Editing a minibinder against a DUF35 domain-containing protein

The target was a DUF35 domain-containing protein.

Target sequence: MVIERGRPWWQGTEAGDLDEYLRAFSHGQVCAAVHARCEGCDGSVFGVSVDADNGYAERRCVRCGATHVMLDSAEAAGDADVGEAACPCGGEEFEVAVGFAERVDGELGWVFVGLRCTADGVLGIYLDWKIDYLPSRQLLELV

Starting binder: RHSFSENSPIMPRLKISTVEEFIRWAREYGGEVERYRSKVYTIYAARVRKAGEDRAAFALKKDGRVTAYLTAAAMYDRNLRYFLNQ

Every structure and every effect on binding described here was computed, and none was measured in an experiment.

The first mutant was K50R. Binder K50, on strand 3, formed salt bridges with target D53 and D81. Predicted affinity was essentially unchanged, and the starting design remained the baseline. Arginine kept both bridges and also rested against target D81, which suggested that either long, positive side chain could serve these aspartates.

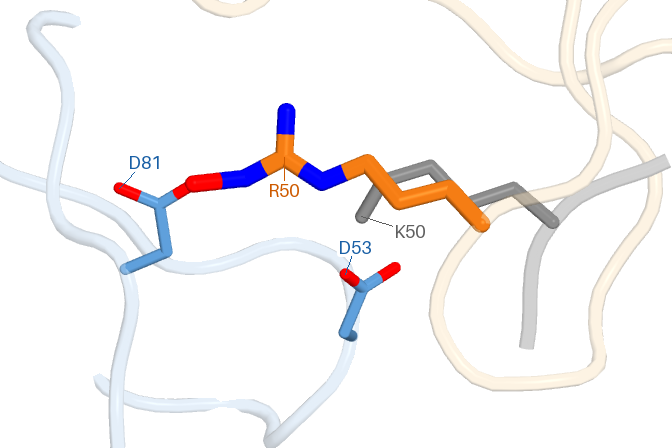
Binder edit K50R, with the old side chain in gray, the new one in orange, and target D53 and D81 in blue. Dashes in these pictures mark polar contacts in a single prediction; the text goes by what most predictions agree on, which may be fewer bonds.

M75W replaced a methionine in binder helix 2 that lay against target W9. The predicted effect was negative. The tryptophan found no stable contact with the target, and binder R78 lost its hold on target W9 too. A rigid indole probably could not fit where the slimmer, flexible methionine had.

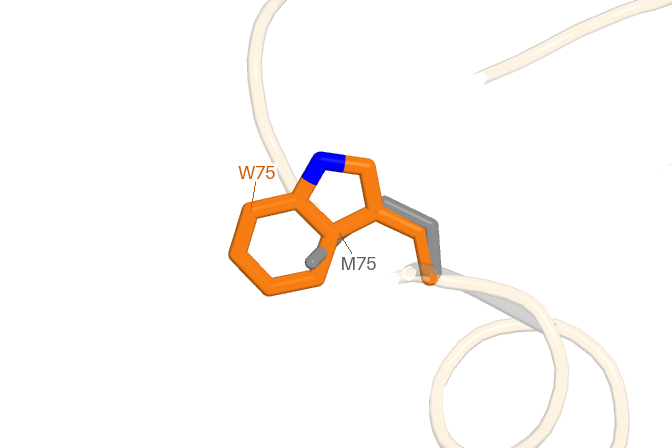
Binder edit M75W, with the old binder laid onto the new pose and no target residue near enough to draw.

F4W+R13V changed binder F4, which touched target A52 from the N-terminal loop, and binder R13 on strand 1, which made a backbone hydrogen bond with target E84 and a salt bridge with target E92. Predicted affinity decreased sharply. The binder could not be placed reliably, so no new contacts could be read. The missing charge was a plausible cause, but the larger ring at position 4 could also have contributed.

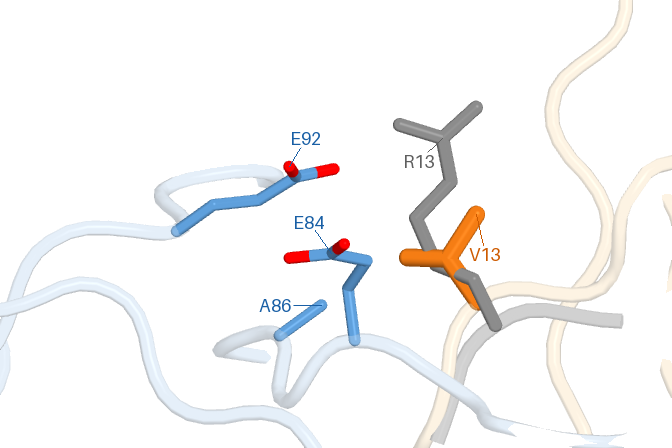
Binder edit R13V, shown with target E84, A86 and E92.

R13L+R55Q replaced binder R13, the partner of target E92, and binder R55 on strand 4, which formed a salt bridge with target D53. This mutant was expected to be a far weaker binder. Its position on the target was uncertain. Neither replacement was charged, so attraction to two separate acidic sites had presumably been lost together.

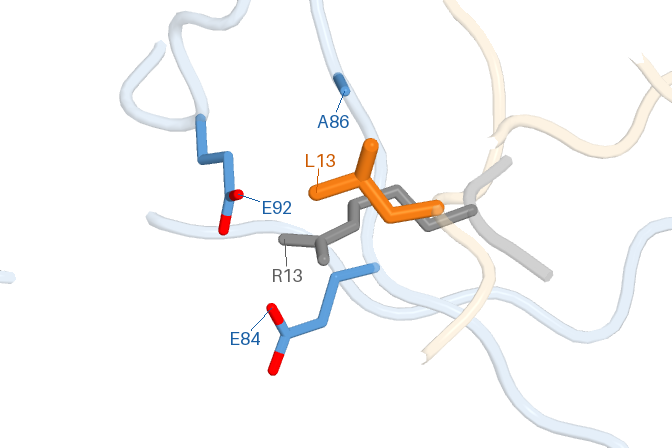
Binder edit R13L, shown with target E84, A86 and E92.

R13M changed only the binder arginine that contacted target E84 and E92. The predicted effect was strongly negative, again with no dependable binding geometry. An edit at this position was therefore sufficient to disrupt the modelled complex. Methionine kept much of arginine's length and flexibility but, like valine and leucine, lacked its charge, pointing to the salt bridge with target E92 as a likely anchor for strand 1.

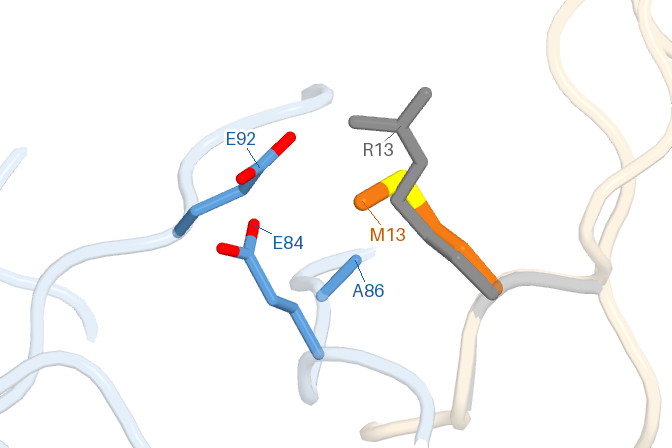
Binder edit R13M, shown with target E84, A86 and E92.

F4L+N79L altered binder F4, which sat against target A52, and binder N79 in helix 2, which only grazed target W9 and P88. Predicted affinity increased greatly, and this mutant became the baseline. Binder L4 kept the contact with target A52, while L79 settled against target W9 and P88. Exchanging a polar amide for leucine beside these largely nonpolar rings seemed a likely source of the gain, although neither edit was tested alone.

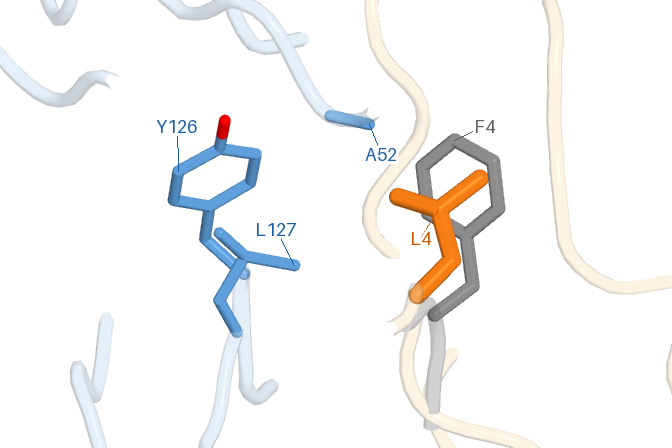
Binder edit F4L, shown with target A52, Y126 and L127.

K50R+R55P edited both binder residues that formed salt bridges with target D53, of which K50 also reached target D81. The result was a large decrease in predicted affinity, and no reliable pose emerged. Since K50R had been neutral in the starting design, suspicion fell on R55P. Proline removed both a charge and a backbone hydrogen-bond donor, and may have distorted strand 4.

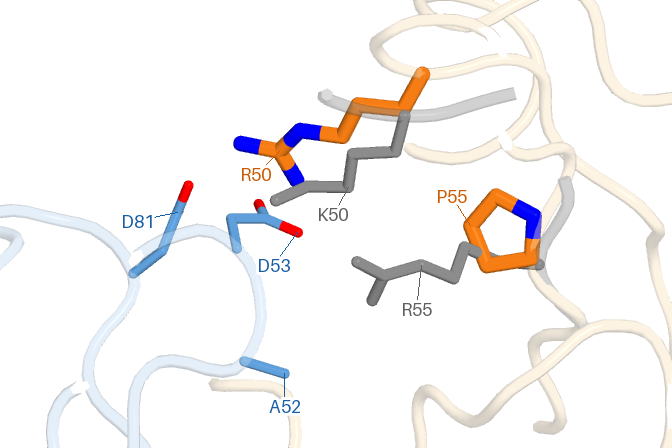
Binder edits K50R+R55P, with the mutant laid onto the earlier design's pose beside target A52, D53 and D81.

Y69R replaced a tyrosine on binder strand 5 that leaned on target A86. The mutant was expected to be a weaker binder than the baseline. Arginine hydrogen-bonded to the backbone of target C87 and P88, but no longer covered A86, and binder L79 lost contact with target P88. The new polar bonds, which had to compete with water, apparently did not repay the lost nonpolar packing.

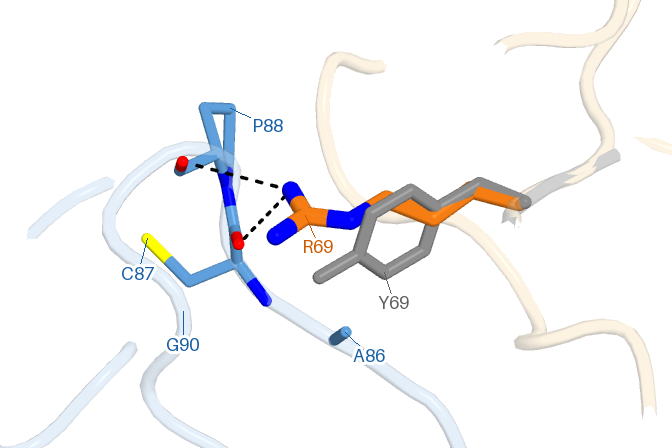
Binder edit Y69R, shown with target A86, C87, P88 and G90.

N7V+Y69R paired the same replacement beside target A86 with an edit of binder N7, a loop residue in marginal contact with target Y21 and F25. Predicted affinity decreased. Binder V7 packed against target F25 and R69 bonded to the backbone of target C87, but binder P9, P12 and A51 lost their contacts with target V122, V50 and D53, respectively. Whatever the valine contributed, it seemed insufficient to offset Y69R.

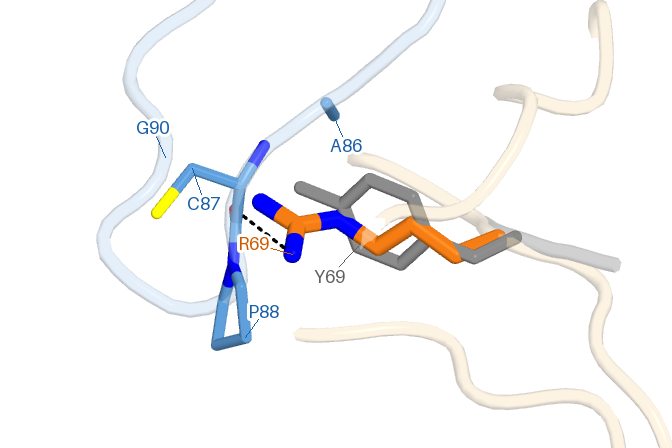
The Y69R edit of binder mutant N7V+Y69R, shown with target A86, C87, P88 and G90.

R78V+Y82F modified binder helix 2. There, R78 hydrogen-bonded to the backbone of target P8 and lay against target W9, while Y82 touched target P8, W9 and P88. The predicted effect was negative. Binder V78 contacted target P8 and W9 without the hydrogen bond, and F82 retained target W9 and P88. Loss of the arginine's bond was a reasonable explanation, though this mutant could not separate the edits.

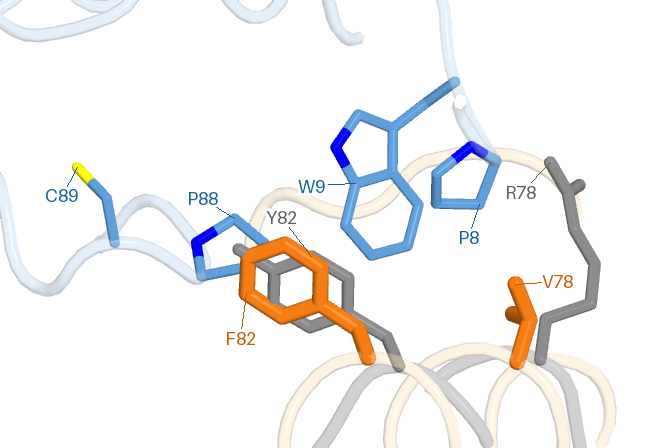
Binder edits R78V+Y82F, shown with target P8, W9, P88 and C89.

M11I changed a methionine on binder strand 1 that paired with the backbone of target A86 and also touched target P88. Predicted affinity decreased steeply. The backbone hydrogen bond survived, but neither binder I11 nor L79 packed against target P88. The shorter, branched isoleucine may have lacked the reach or flexibility to fit there, although the contacts only partly explained so large an effect.

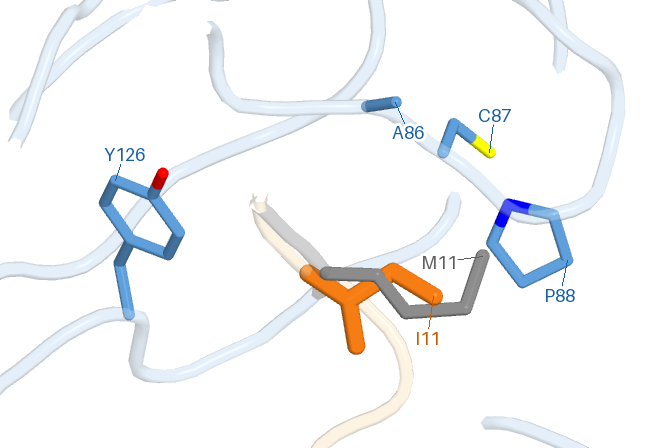
Binder edit M11I, shown with target A86, C87, P88 and Y126.

P12V replaced the next residue of binder strand 1, a proline in contact with target V50. The predicted effect was positive, and P12V joined F4L+N79L in the baseline. Valine touched target G83 as well as V50. Binder H2, L4 and R13 gained packing against target L127, Y126 and E84, respectively, although binder M11 lost its contact with target P88. Valine favors an extended backbone and, unlike proline, has a backbone NH, so it probably let the strand lie better along the target.

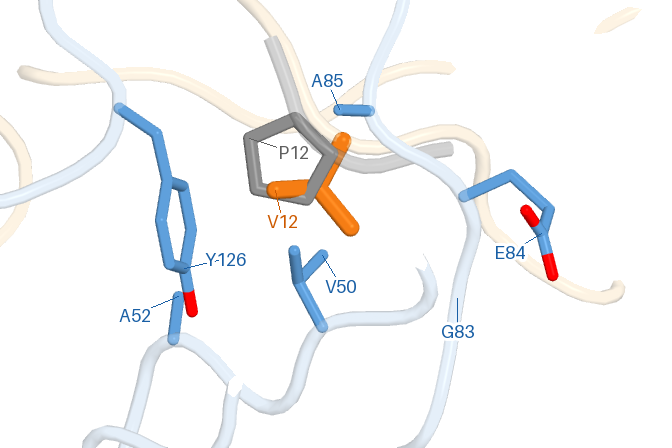
Binder edit P12V, shown with target V50, A52, G83, E84, A85 and Y126.

P9E+K50H changed binder P9, a loop residue nestled among target W9, P88 and V122, and binder K50, the partner of target D53 and D81. This mutant was expected to bind more weakly. Glutamate kept the proline's neighbors, whereas histidine lost both salt bridges and only brushed target D53. Either the charge placed in a nonpolar site or the charge removed from an acidic one could have been responsible.

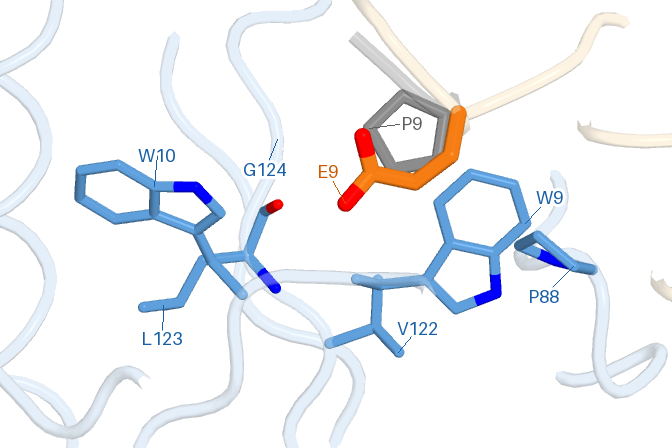
Binder edit P9E, shown with target W9, W10, P88, V122, L123 and G124.

R1M altered the binder's first residue, which scarcely reached target W129. Predicted affinity stayed about level, and the edit was not kept. Methionine made only glancing contact with target D128 and W129, so this terminal side chain probably contributed little in either form.

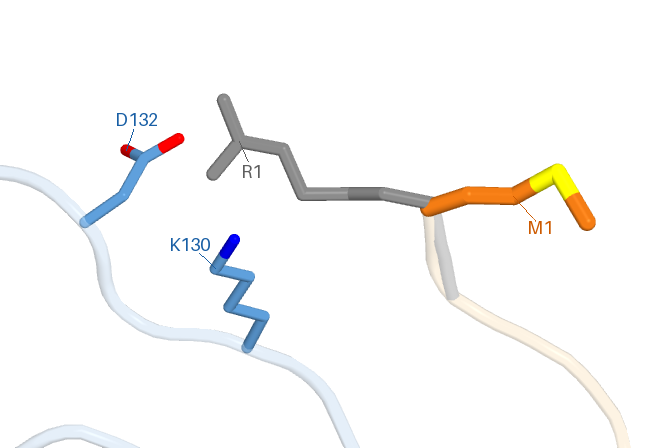
Binder edit R1M, shown with target K130 and D132.

P9D+A51L replaced the binder proline beside target W9, P88 and V122, along with a binder loop alanine that touched target D53. The predicted effect was negative. Binder D9 gave up the proline's contacts for a hydrogen bond to target Y21 and a contact with target G124, while L51 stayed against target D53. Binder S8 and I10 both lost packing against target I125. The loop appeared to have shifted, consistent with acids suiting position 9 poorly, but neither acidic edit had been tried alone.

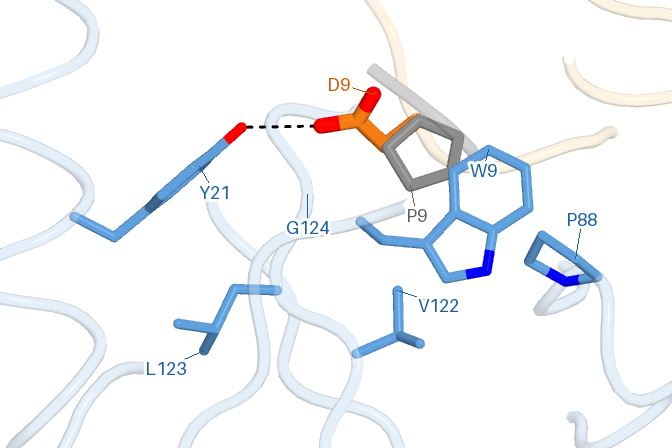
Binder edit P9D, shown with target W9, Y21, P88, V122, L123 and G124.

Y82F removed the hydroxyl from the binder helix 2 tyrosine, which in this baseline touched target W9 and P88. The predicted effect was neutral, and the baseline stood. Phenylalanine kept both contacts and also reached target P8, so the hydroxyl seemed dispensable. That made R78V the likelier cause of the earlier loss with R78V+Y82F, although the baseline had since changed.

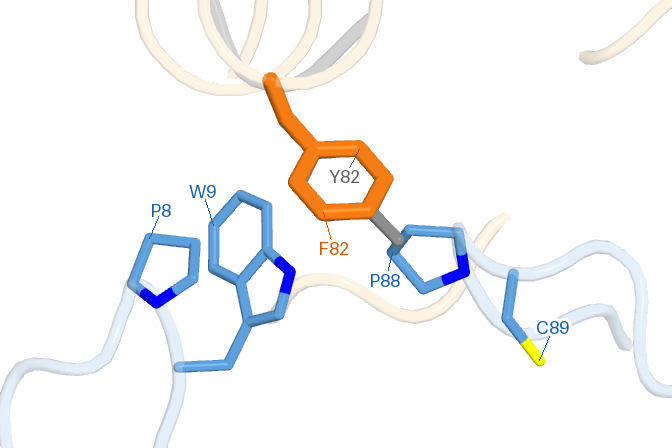
Binder edit Y82F, shown with target P8, W9, P88 and C89.

S8R+L79D edited binder S8, a loop residue that touched target I125 and hydrogen-bonded to its backbone, and binder L79, which covered target W9 and P88. Predicted affinity decreased. Binder R8 left target I125 to lie against target F25 and form a salt bridge with D128, while binder H2 came away from target G55, L127 and W129. Binder D79 hardly contacted the leucine's former partners. Both a displaced N-terminal loop and a carboxylate beside nonpolar rings were plausible costs.

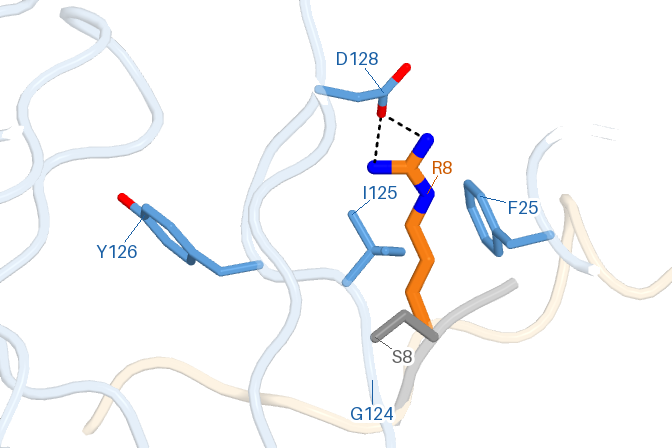
Binder edit S8R, shown with target F25, G124, I125, Y126 and D128.

H2M+Y82L changed binder H2, which touched target N54, G55, L127 and W129 from the N-terminal loop, and binder Y82 beside target W9 and P88. The mutant was expected to bind about as well as the baseline and was not carried forward. Binder M2 traded target N54 for A52 and Y56, and L82 kept the tyrosine's contacts. Binder S3 and S5 gained hydrogen bonds to the target backbone, but binder L4 lost target Y126 and binder I10 lost target L115 and G124. These gains and losses may have cancelled.

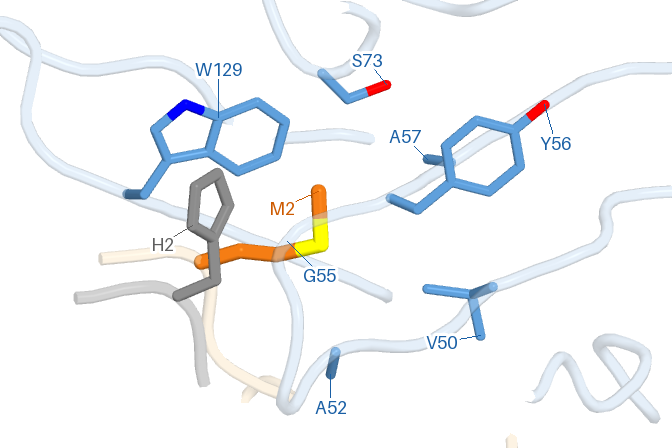
Binder edit H2M, shown with target residues including A52, G55, Y56 and W129.

The best design overall was F4L+N79L+P12V, which was expected to be a far stronger binder than the starting design and had a confidently modelled interface.

Final binder: RHSLSENSPIMVRLKISTVEEFIRWAREYGGEVERYRSKVYTIYAARVRKAGEDRAAFALKKDGRVTAYLTAAAMYDRLLRYFLNQ

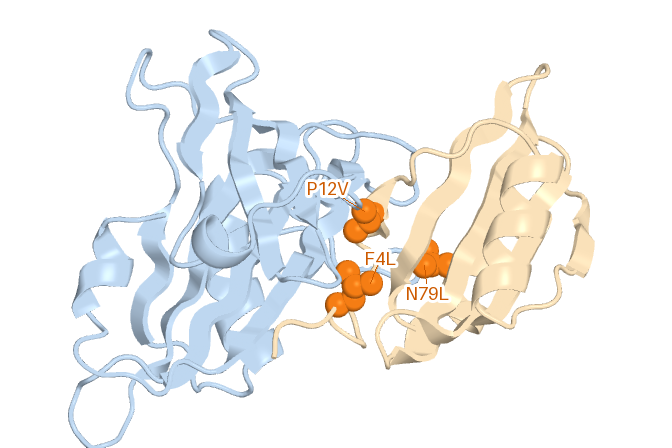
The whole final complex, with the target in pale blue, the binder in pale orange, and the side chains changed by F4L+N79L+P12V as orange spheres.

Taken together, the predictions favored a binder whose strand 1 paired with the backbone of target E84 and A86, with methionine at position 11, valine at 12 and arginine at 13 to meet target E92. They also favored positive side chains facing target D53 and D81: lysine or arginine at binder position 50 and, on the evidence of paired edits, arginine at 55.

Around target W9 and P88, the favored binder surface was mostly nonpolar, with P9, M75, L79 and a hydrophobic residue at 82, where tyrosine, phenylalanine and leucine all appeared acceptable. Binder R78 added a hydrogen bond to the backbone of target P8, and binder Y69 covered target A86. In the binder's N-terminal loop, L4 met target A52 and Y126, the small S8 bonded to target I125, and I10 sat among target F94, L115 and Y126.

The predictions most clearly disfavored uncharged replacements for binder R13, isoleucine at 11, tryptophan at 75 and arginine at 69. Paired edits suggested also avoiding proline at 55, valine at 78 and acids at 9 or 79. New hydrogen bonds or salt bridges did not raise predicted affinity when existing packing was lost along with them.